# Editing a minibinder against the ribonuclease P protein

The target was the protein component of ribonuclease P from Pseudomonadota.

Target sequence: MGLHAYPKAARLTKTDEFSSVFALRPVRRSRHFVLYVRANGDRPARLGVVIGKKFAKRAVERNLIKRQCRELFRLRQPLLGGRDVLIRLQAKFPRQDVPTVAAFKRICREELAQLFEVATRPLSAPPAATPPQPTAGSTP

Starting binder: SNVTYVELRREGDDIYLYFTMDGERYRYRLFREDDRWFFEYDDGNIVYVDLDYVLFLMAMNKVGYEDYDVYQQ

Co-folded model of the target and the binder:
């Protein structure tokens, strides 16, 4: 029974395992950041932050983002148990939007605070990407 | 499932996803249809892939490109 010994149901289970690893969808996007939340069992919350250097070339900017994420995470950690909170920077800040470090910091804090608030929501909450739409065919 | 290695490699005009999961090594070509990336597993089983999430996995497993700054707690 060489390579065909596996039942079809067992192969679909493996596909589900791969999908659970690679197909995690964002829970929320802000203008410059992406939030993923992943259940981690009964372990304490963990934070991961990934900053593409092409989107924030100055180390002071990258350090500011990491510090803000760290602070927001620590303040909310009792509400984040059982999940990994994953933040990714994936867009540049046009210089006209952030003429000063203070403006950059304010924009980052506003977006990240919203994302961390979303990250504290119950894990069973539906994704916020698309609310249900009423069908046009169900009304005259 | 425990993922201990993730890498994206460009090989000619193609992009391949390499990963180790539960001690086994895998290599699949990624395809794009519309705005979705995917690979095929075992004759027709489709696995969708969020590339931004894969980049995050590379960083978390400390197998990534030097183009990223990473913080973990």
């Amino acid at each position: 029974m060489g390579l065909h010994a596996y039942p079809k149901a067992a192969r679909l289970t493996k596909t589900d395992e791969f999908s659970s690893v690679f197909a995690l969808r964002p829970v929320r996007r802000s203008r410059h950041f992406v939030l993923y939340v992943r259940a981690n069992g009964d372990r304490p919350a963990r934070l991961g932050v990934v900053i593409g250097k092409k989107f924030a070339k100055r180390a002071v900017e990258r350090n500011l983002i990491k510090r803000q994420c760290r602070e927001l995470f620590r303040l909310r950690q009792p509400l984040l148990g059982g999940r990994d909170v994953l933040i990714r920077l994936q867009a540049k800040f046009p210089r006209q939007d952030v003429p000063t470090v203070a403006a950059f910091k304010r924009i980052c804090r506003e977006e990240l605070a919203q994302l961390f608030e979303v990250a504290t929501r119950p894990l069973s909450a539906p994704p916020a990407a698309t609310p249900p739409q009423p069908t046009a065919g169900s009304t005259p | 499932s425990n993922v201990t290695y993730v890498e994206l490699r460009r090989e000619g005009d193609d992009i391949y996803l390499y990963f180790t999961m539960d001690g086994e090594r895998y290599r699949y070509r990624l395809f794009r249809e519309d705005d979705r990336w995917f690979f095929e597993y075992d004759d027709g089983n489709i696995v969708y892939v969020d590339l931004d999430y894969v980049l995050f996995l590379m960083a978390m497993n400390k197998v990534g490109y030097e183009d990223y700054d990473v913080y973990q707690q």

Every structure and every effect on binding described here came from computation, not experiment.

## Y to L at position 53

The first design, with leucine at 53, was a far better predicted binder and became the current lead. The tyrosine had rested against target V21, F22 and L24 and hydrogen-bonded to R38. Leucine instead met target F18 and F22, and the binder shifted, bringing its V3 and V6 onto F22 too. A compact hydrophobe may have fitted this aromatic patch more snugly.

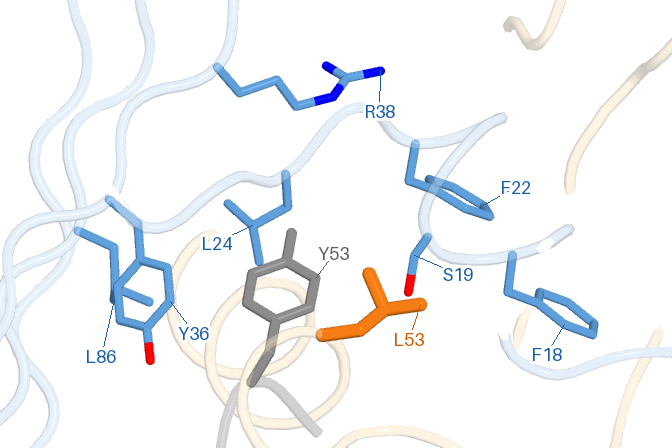
Y to L at position 53, with the old side chain gray, the new one orange, and target residues including F18 and F22 blue. These views use one predicted model apiece and draw its polar contacts as dashes; the text counts only contacts that most of the models share.

## Y to D at position 41, L to F at 53, Y to E at 68

This combination was computed to be strongly unfavorable. The binder moved, and its F53 lay against target L24, Y36, R38 and L86, away from the aromatic patch. Binder D41 hydrogen-bonded to target T15, while E68 traded target G52 for a salt bridge with R88. The new polar contacts apparently did not compensate, though no single edit could be blamed.

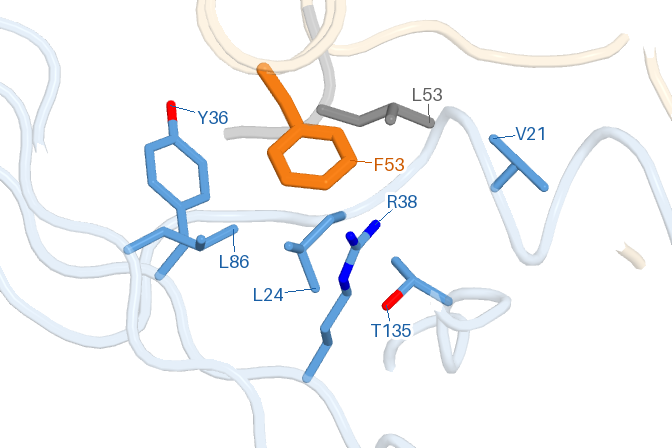
L to F at position 53 near target L24, Y36 and L86, with the old binder overlaid on the new pose.

## Y to E at position 41, L to P at 51, Y to E at 71

These edits gave a poorer predicted binder than the current lead. Binder E71 kept the backbone hydrogen bond to target V49 and gained a salt bridge with R70, but lost tyrosine's packing against V49. Binder E41 touched target R11 and L12, and P51 found no lasting partner. Lost packing or a proline in the helix might have contributed.

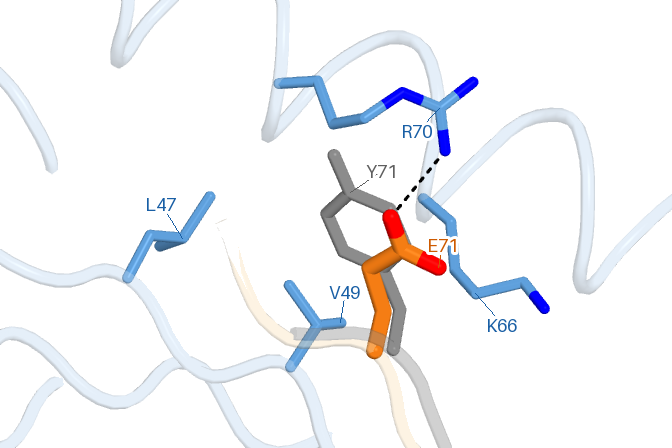
Y to E at position 71, beside target V49, K66 and R70.

## D to L at position 52

Leucine at 52 was predicted to be deleterious. It touched target L24 and Y36 just as aspartate had, so the local contacts offered no explanation. Farther away, binder F19 lost target L12 and F22, although other contacts formed.

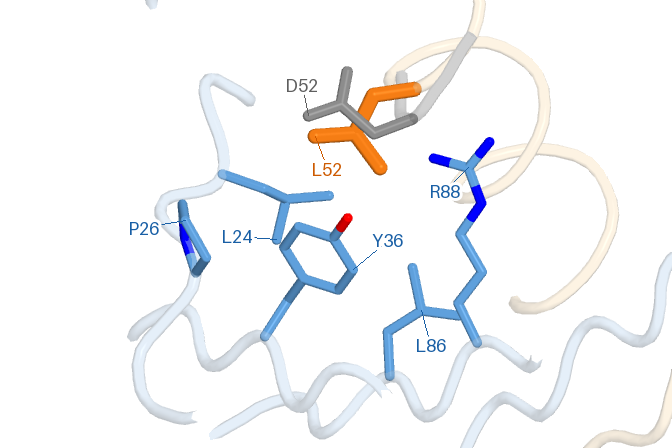
D to L at position 52, beside target L24 and Y36.

## D to Y at position 52

Tyrosine here also made a poorer predicted binder. It kept target Y36 but lost L24, while binder L57 gained target F22. Taken with the leucine result, this suggested that the site preferred a small polar residue to added bulk.

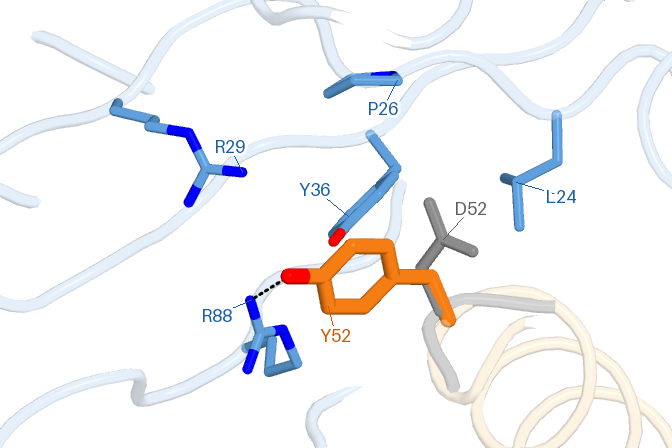
D to Y at position 52, near target L24 and Y36.

## L to F at position 17, Y to L at 48, M to P at 60

Together these were predicted to be highly deleterious, and the binder could not be placed reliably. In the current lead, L17 had touched target F22, while the backbones of Y48 and M60 had hydrogen-bonded to target T15 and R46, respectively. Proline, lacking an amide hydrogen, may have disturbed the helix, but its effect was not isolated.

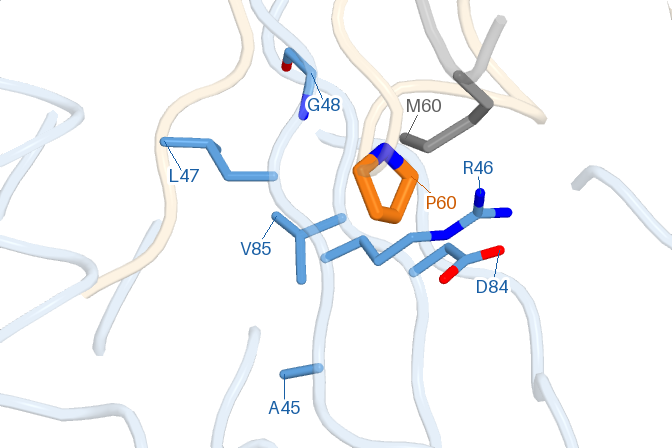
M to P at position 60, overlaid on the earlier pose near target R46 and D84.

## Y to Q at position 41

Glutamine at 41 was predicted to be neutral and was not kept. It touched target A9 where tyrosine had touched R11, and binder F19 and Y28 lost their contacts with target L12. The ring at 41 therefore seemed dispensable.

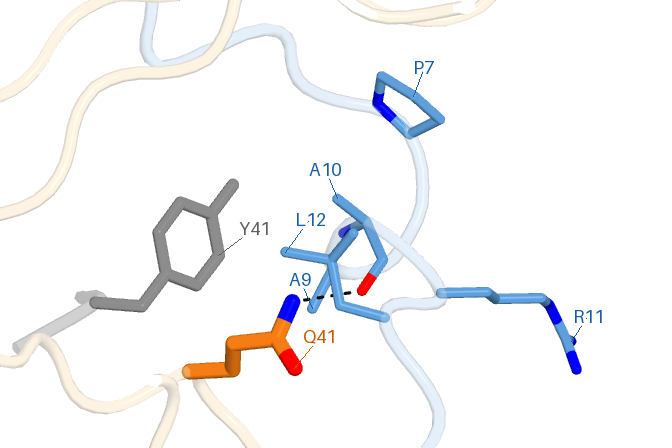
Y to Q at position 41, near target A9 and R11.

## V to I at position 49, L to F at 55, A to G at 59

This trio was computed to be favorable and gave the new current lead. Binder I49 grazed target F22, where valine had lacked a stable contact. Binder F55 kept target R88 but left V50, which binder M58 picked up as the pose changed. Alanine had pressed on target G48, whereas G59 only brushed G48, V50 and L86. Aromatic rings pair well with arginine, and glycine may have made room against the target's sheet.

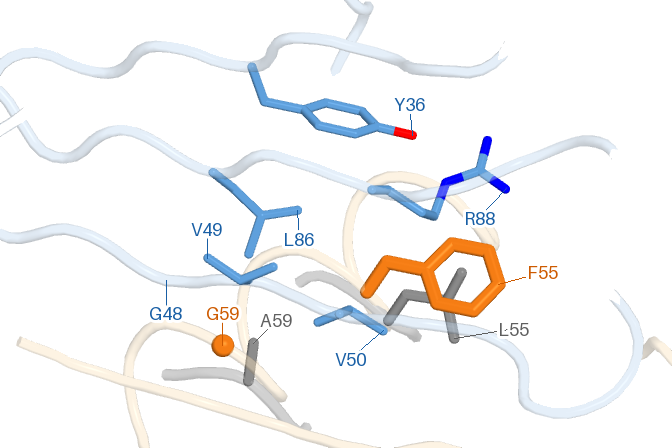
L to F at position 55 and A to G at 59, near target G48, V50 and R88.

## G to A at position 59

Restoring alanine alone produced a poorer predicted binder, so glycine stayed. Alanine again pressed on target G48, and target V50 passed from binder M58 to F55. This reversal supported a contribution from glycine: even a methyl group apparently changed how the helix sat on the sheet.

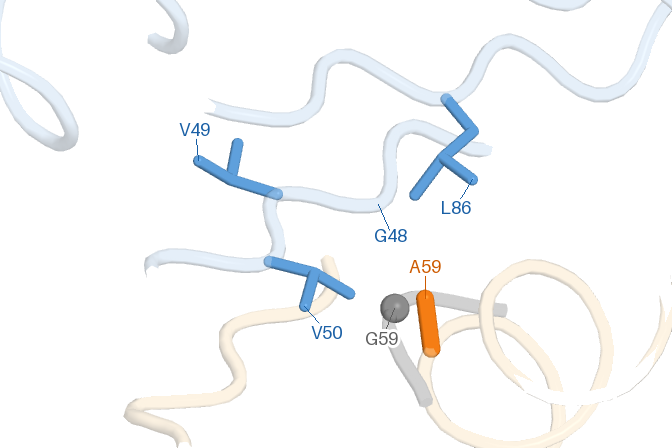
G to A at position 59, facing target G48, V50 and L86.

## M to Y at position 21, I to Y at 49

The double tyrosine design was a far poorer predicted binder, with no trustworthy model of the complex. Binder M21 had lain against target K14 and F18, and I49 had skimmed target F22. Either ring might have crowded that patch.

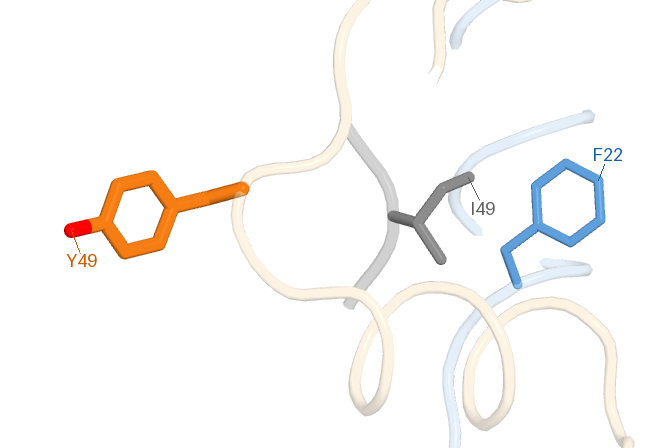
I to Y at position 49, overlaid on the earlier pose beside target F22.

## F to Y at position 55

Adding a hydroxyl at 55 left predicted binding about the same, and the current lead stood. Both rings leaned on target R88, suggesting that the hydroxyl added little. Binder S1 gained a hydrogen bond to target E17 without evident benefit.

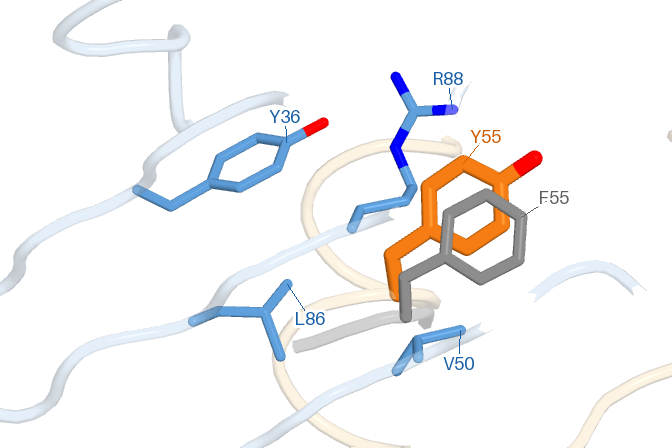
F to Y at position 55, beside target R88.

## Y to D at position 68, Y to H at 71

Replacing both tyrosines was computed to be very unfavorable, leaving the binder's placement uncertain. Binder Y68 had covered target V50 and G52, while Y71 had lain against target V49, K66 and R70. Smaller, more polar residues probably supported this strand less well, though their separate effects remained unknown.

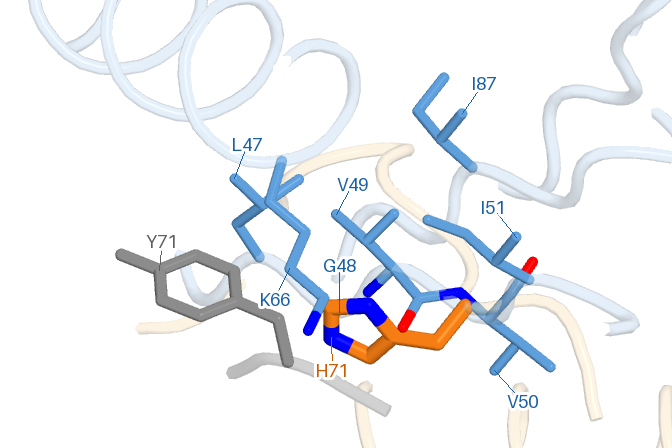
Y to H at position 71, overlaid on the earlier pose near target V49 and K66.

## Q to N at position 73

Shortening the binder's terminal side chain was predicted to be neutral, and glutamine was retained. Asparagine preserved the backbone pairing with target L47, added a hydrogen bond to that backbone, and touched target R46 instead of F73. The shared pairing perhaps mattered more than side-chain length.

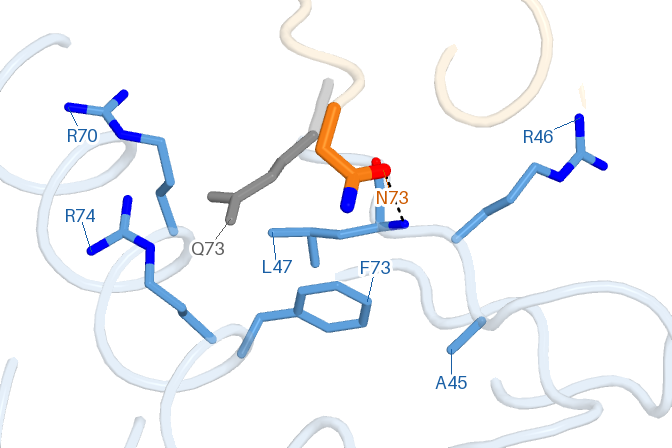
Q to N at position 73, near target R46, L47 and F73.

## D to Q at position 69

Glutamine at 69 made a much poorer predicted binder. Aspartate had formed salt bridges with target R62 and K66 and paired with the backbone of I51. Glutamine held none of these, and the binder shifted, also losing its F55 contact with target R88. The negative charge likely helped anchor the strand beside the target's basic helix.

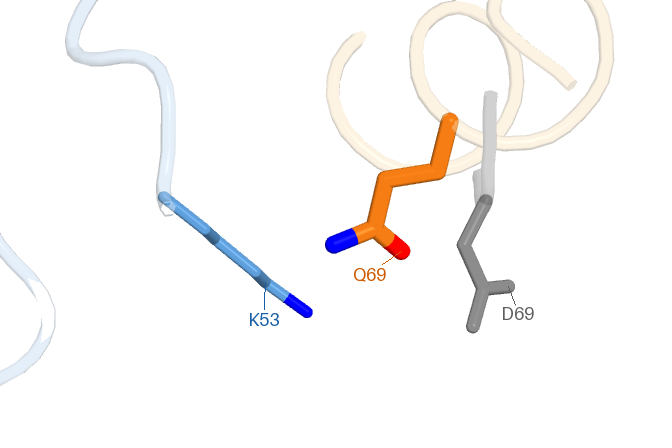
D to Q at position 69 near target K53, with the old binder overlaid on the new pose.

## F to N at position 55

Asparagine at 55 was predicted to be strongly deleterious. Phenylalanine's packing against target R88 vanished without a replacement at that position, and the binder moved. Leucine, phenylalanine and tyrosine had all reached R88, so the site appeared to need a sizeable nonpolar surface.

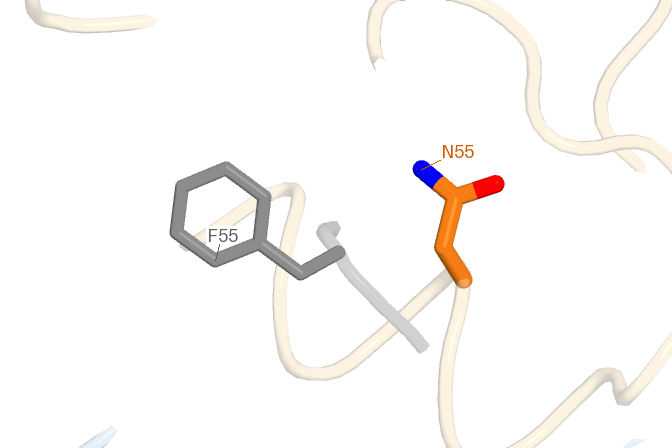
F to N at position 55, with the old binder overlaid on the new pose.

## Y to M at position 41, V to L at 47

This pair was predicted to be beneficial, and both edits entered the current lead. Binder Y41 had hydrogen-bonded to target T15 and touched F18, whereas methionine had no consistent partner. Binder L47 met F18, as valine had. Leucine's longer reach may have improved the fit, but the contacts did not clearly explain the gain, and neither edit was tested alone.

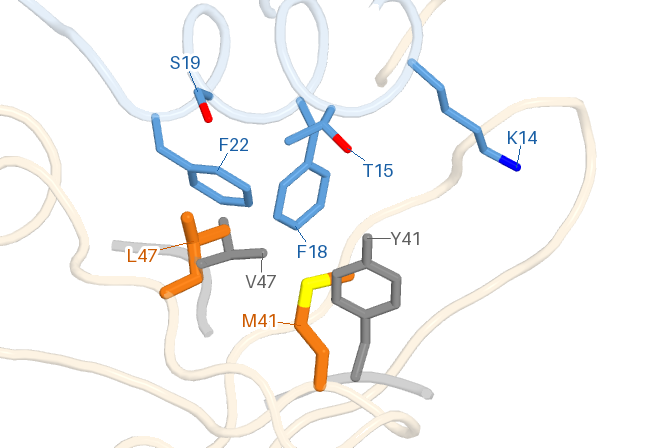
Y to M at position 41 and V to L at 47, near target T15 and F18.

## V to W at position 6, D to Y at 52, M to Y at 60

These aromatic edits were computed to be severely unfavorable, and no dependable binding geometry emerged. Binder V6 had only brushed target F22 and P131, D52 had hydrogen-bonded to target Y36, and M60 had nestled among target R46, D84 and L86. Tyrosine at 52 had already fared poorly alone, and the other rings may have added crowding.

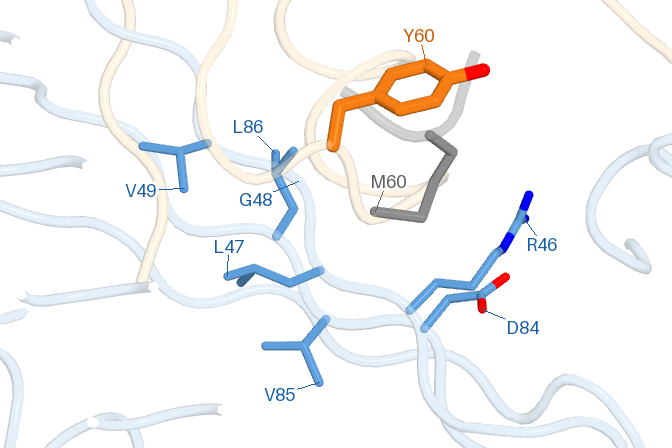
M to Y at position 60, overlaid on the earlier pose near target R46, D84 and L86.

## The final design and what the target wanted

The best design carried Y to M at position 41, V to L at 47, V to I at 49, Y to L at 53, L to F at 55 and A to G at 59. It was a far better predicted binder than the start, with a confidently modelled interface.

Final binder: SNVTYVELRREGDDIYLYFTMDGERYRYRLFREDDRWFFEMDDGNILYIDLDLVFFLMGMNKVGYEDYDVYQQ

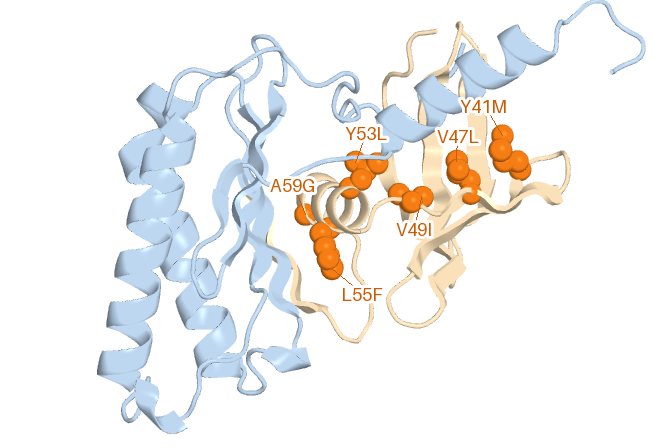
The final complex, with the target pale blue, the binder pale orange and the edited side chains as orange spheres.

The predictions favored a binder strand paired with the backbone of target L47, V49 and I51. Along it, they favored aspartate at 69 facing target R62 and K66, and tyrosines at 68 and 71 covering target V50 and V49.

They also favored hydrophobic cover for target F18 and F22, supplied by binder F19, F39, L47 and especially L53. In the binder's helix, the preferred residues were aspartate at 52, phenylalanine or tyrosine at 55 against target R88, and glycine at 59, while F56 and M60 rested on target D84 and L86. Binder positions 41 and 73 tolerated some change.

Single edits argued against neutralizing binder position 69, putting a small polar residue at 55, or adding bulk at 52 or 59. Helix prolines, replacement of the tyrosines at 68 and 71, and new aromatic rings at 6, 17, 21, 49 or 60 also accompanied poorer predicted binding, but only in combinations, so those warnings were less certain.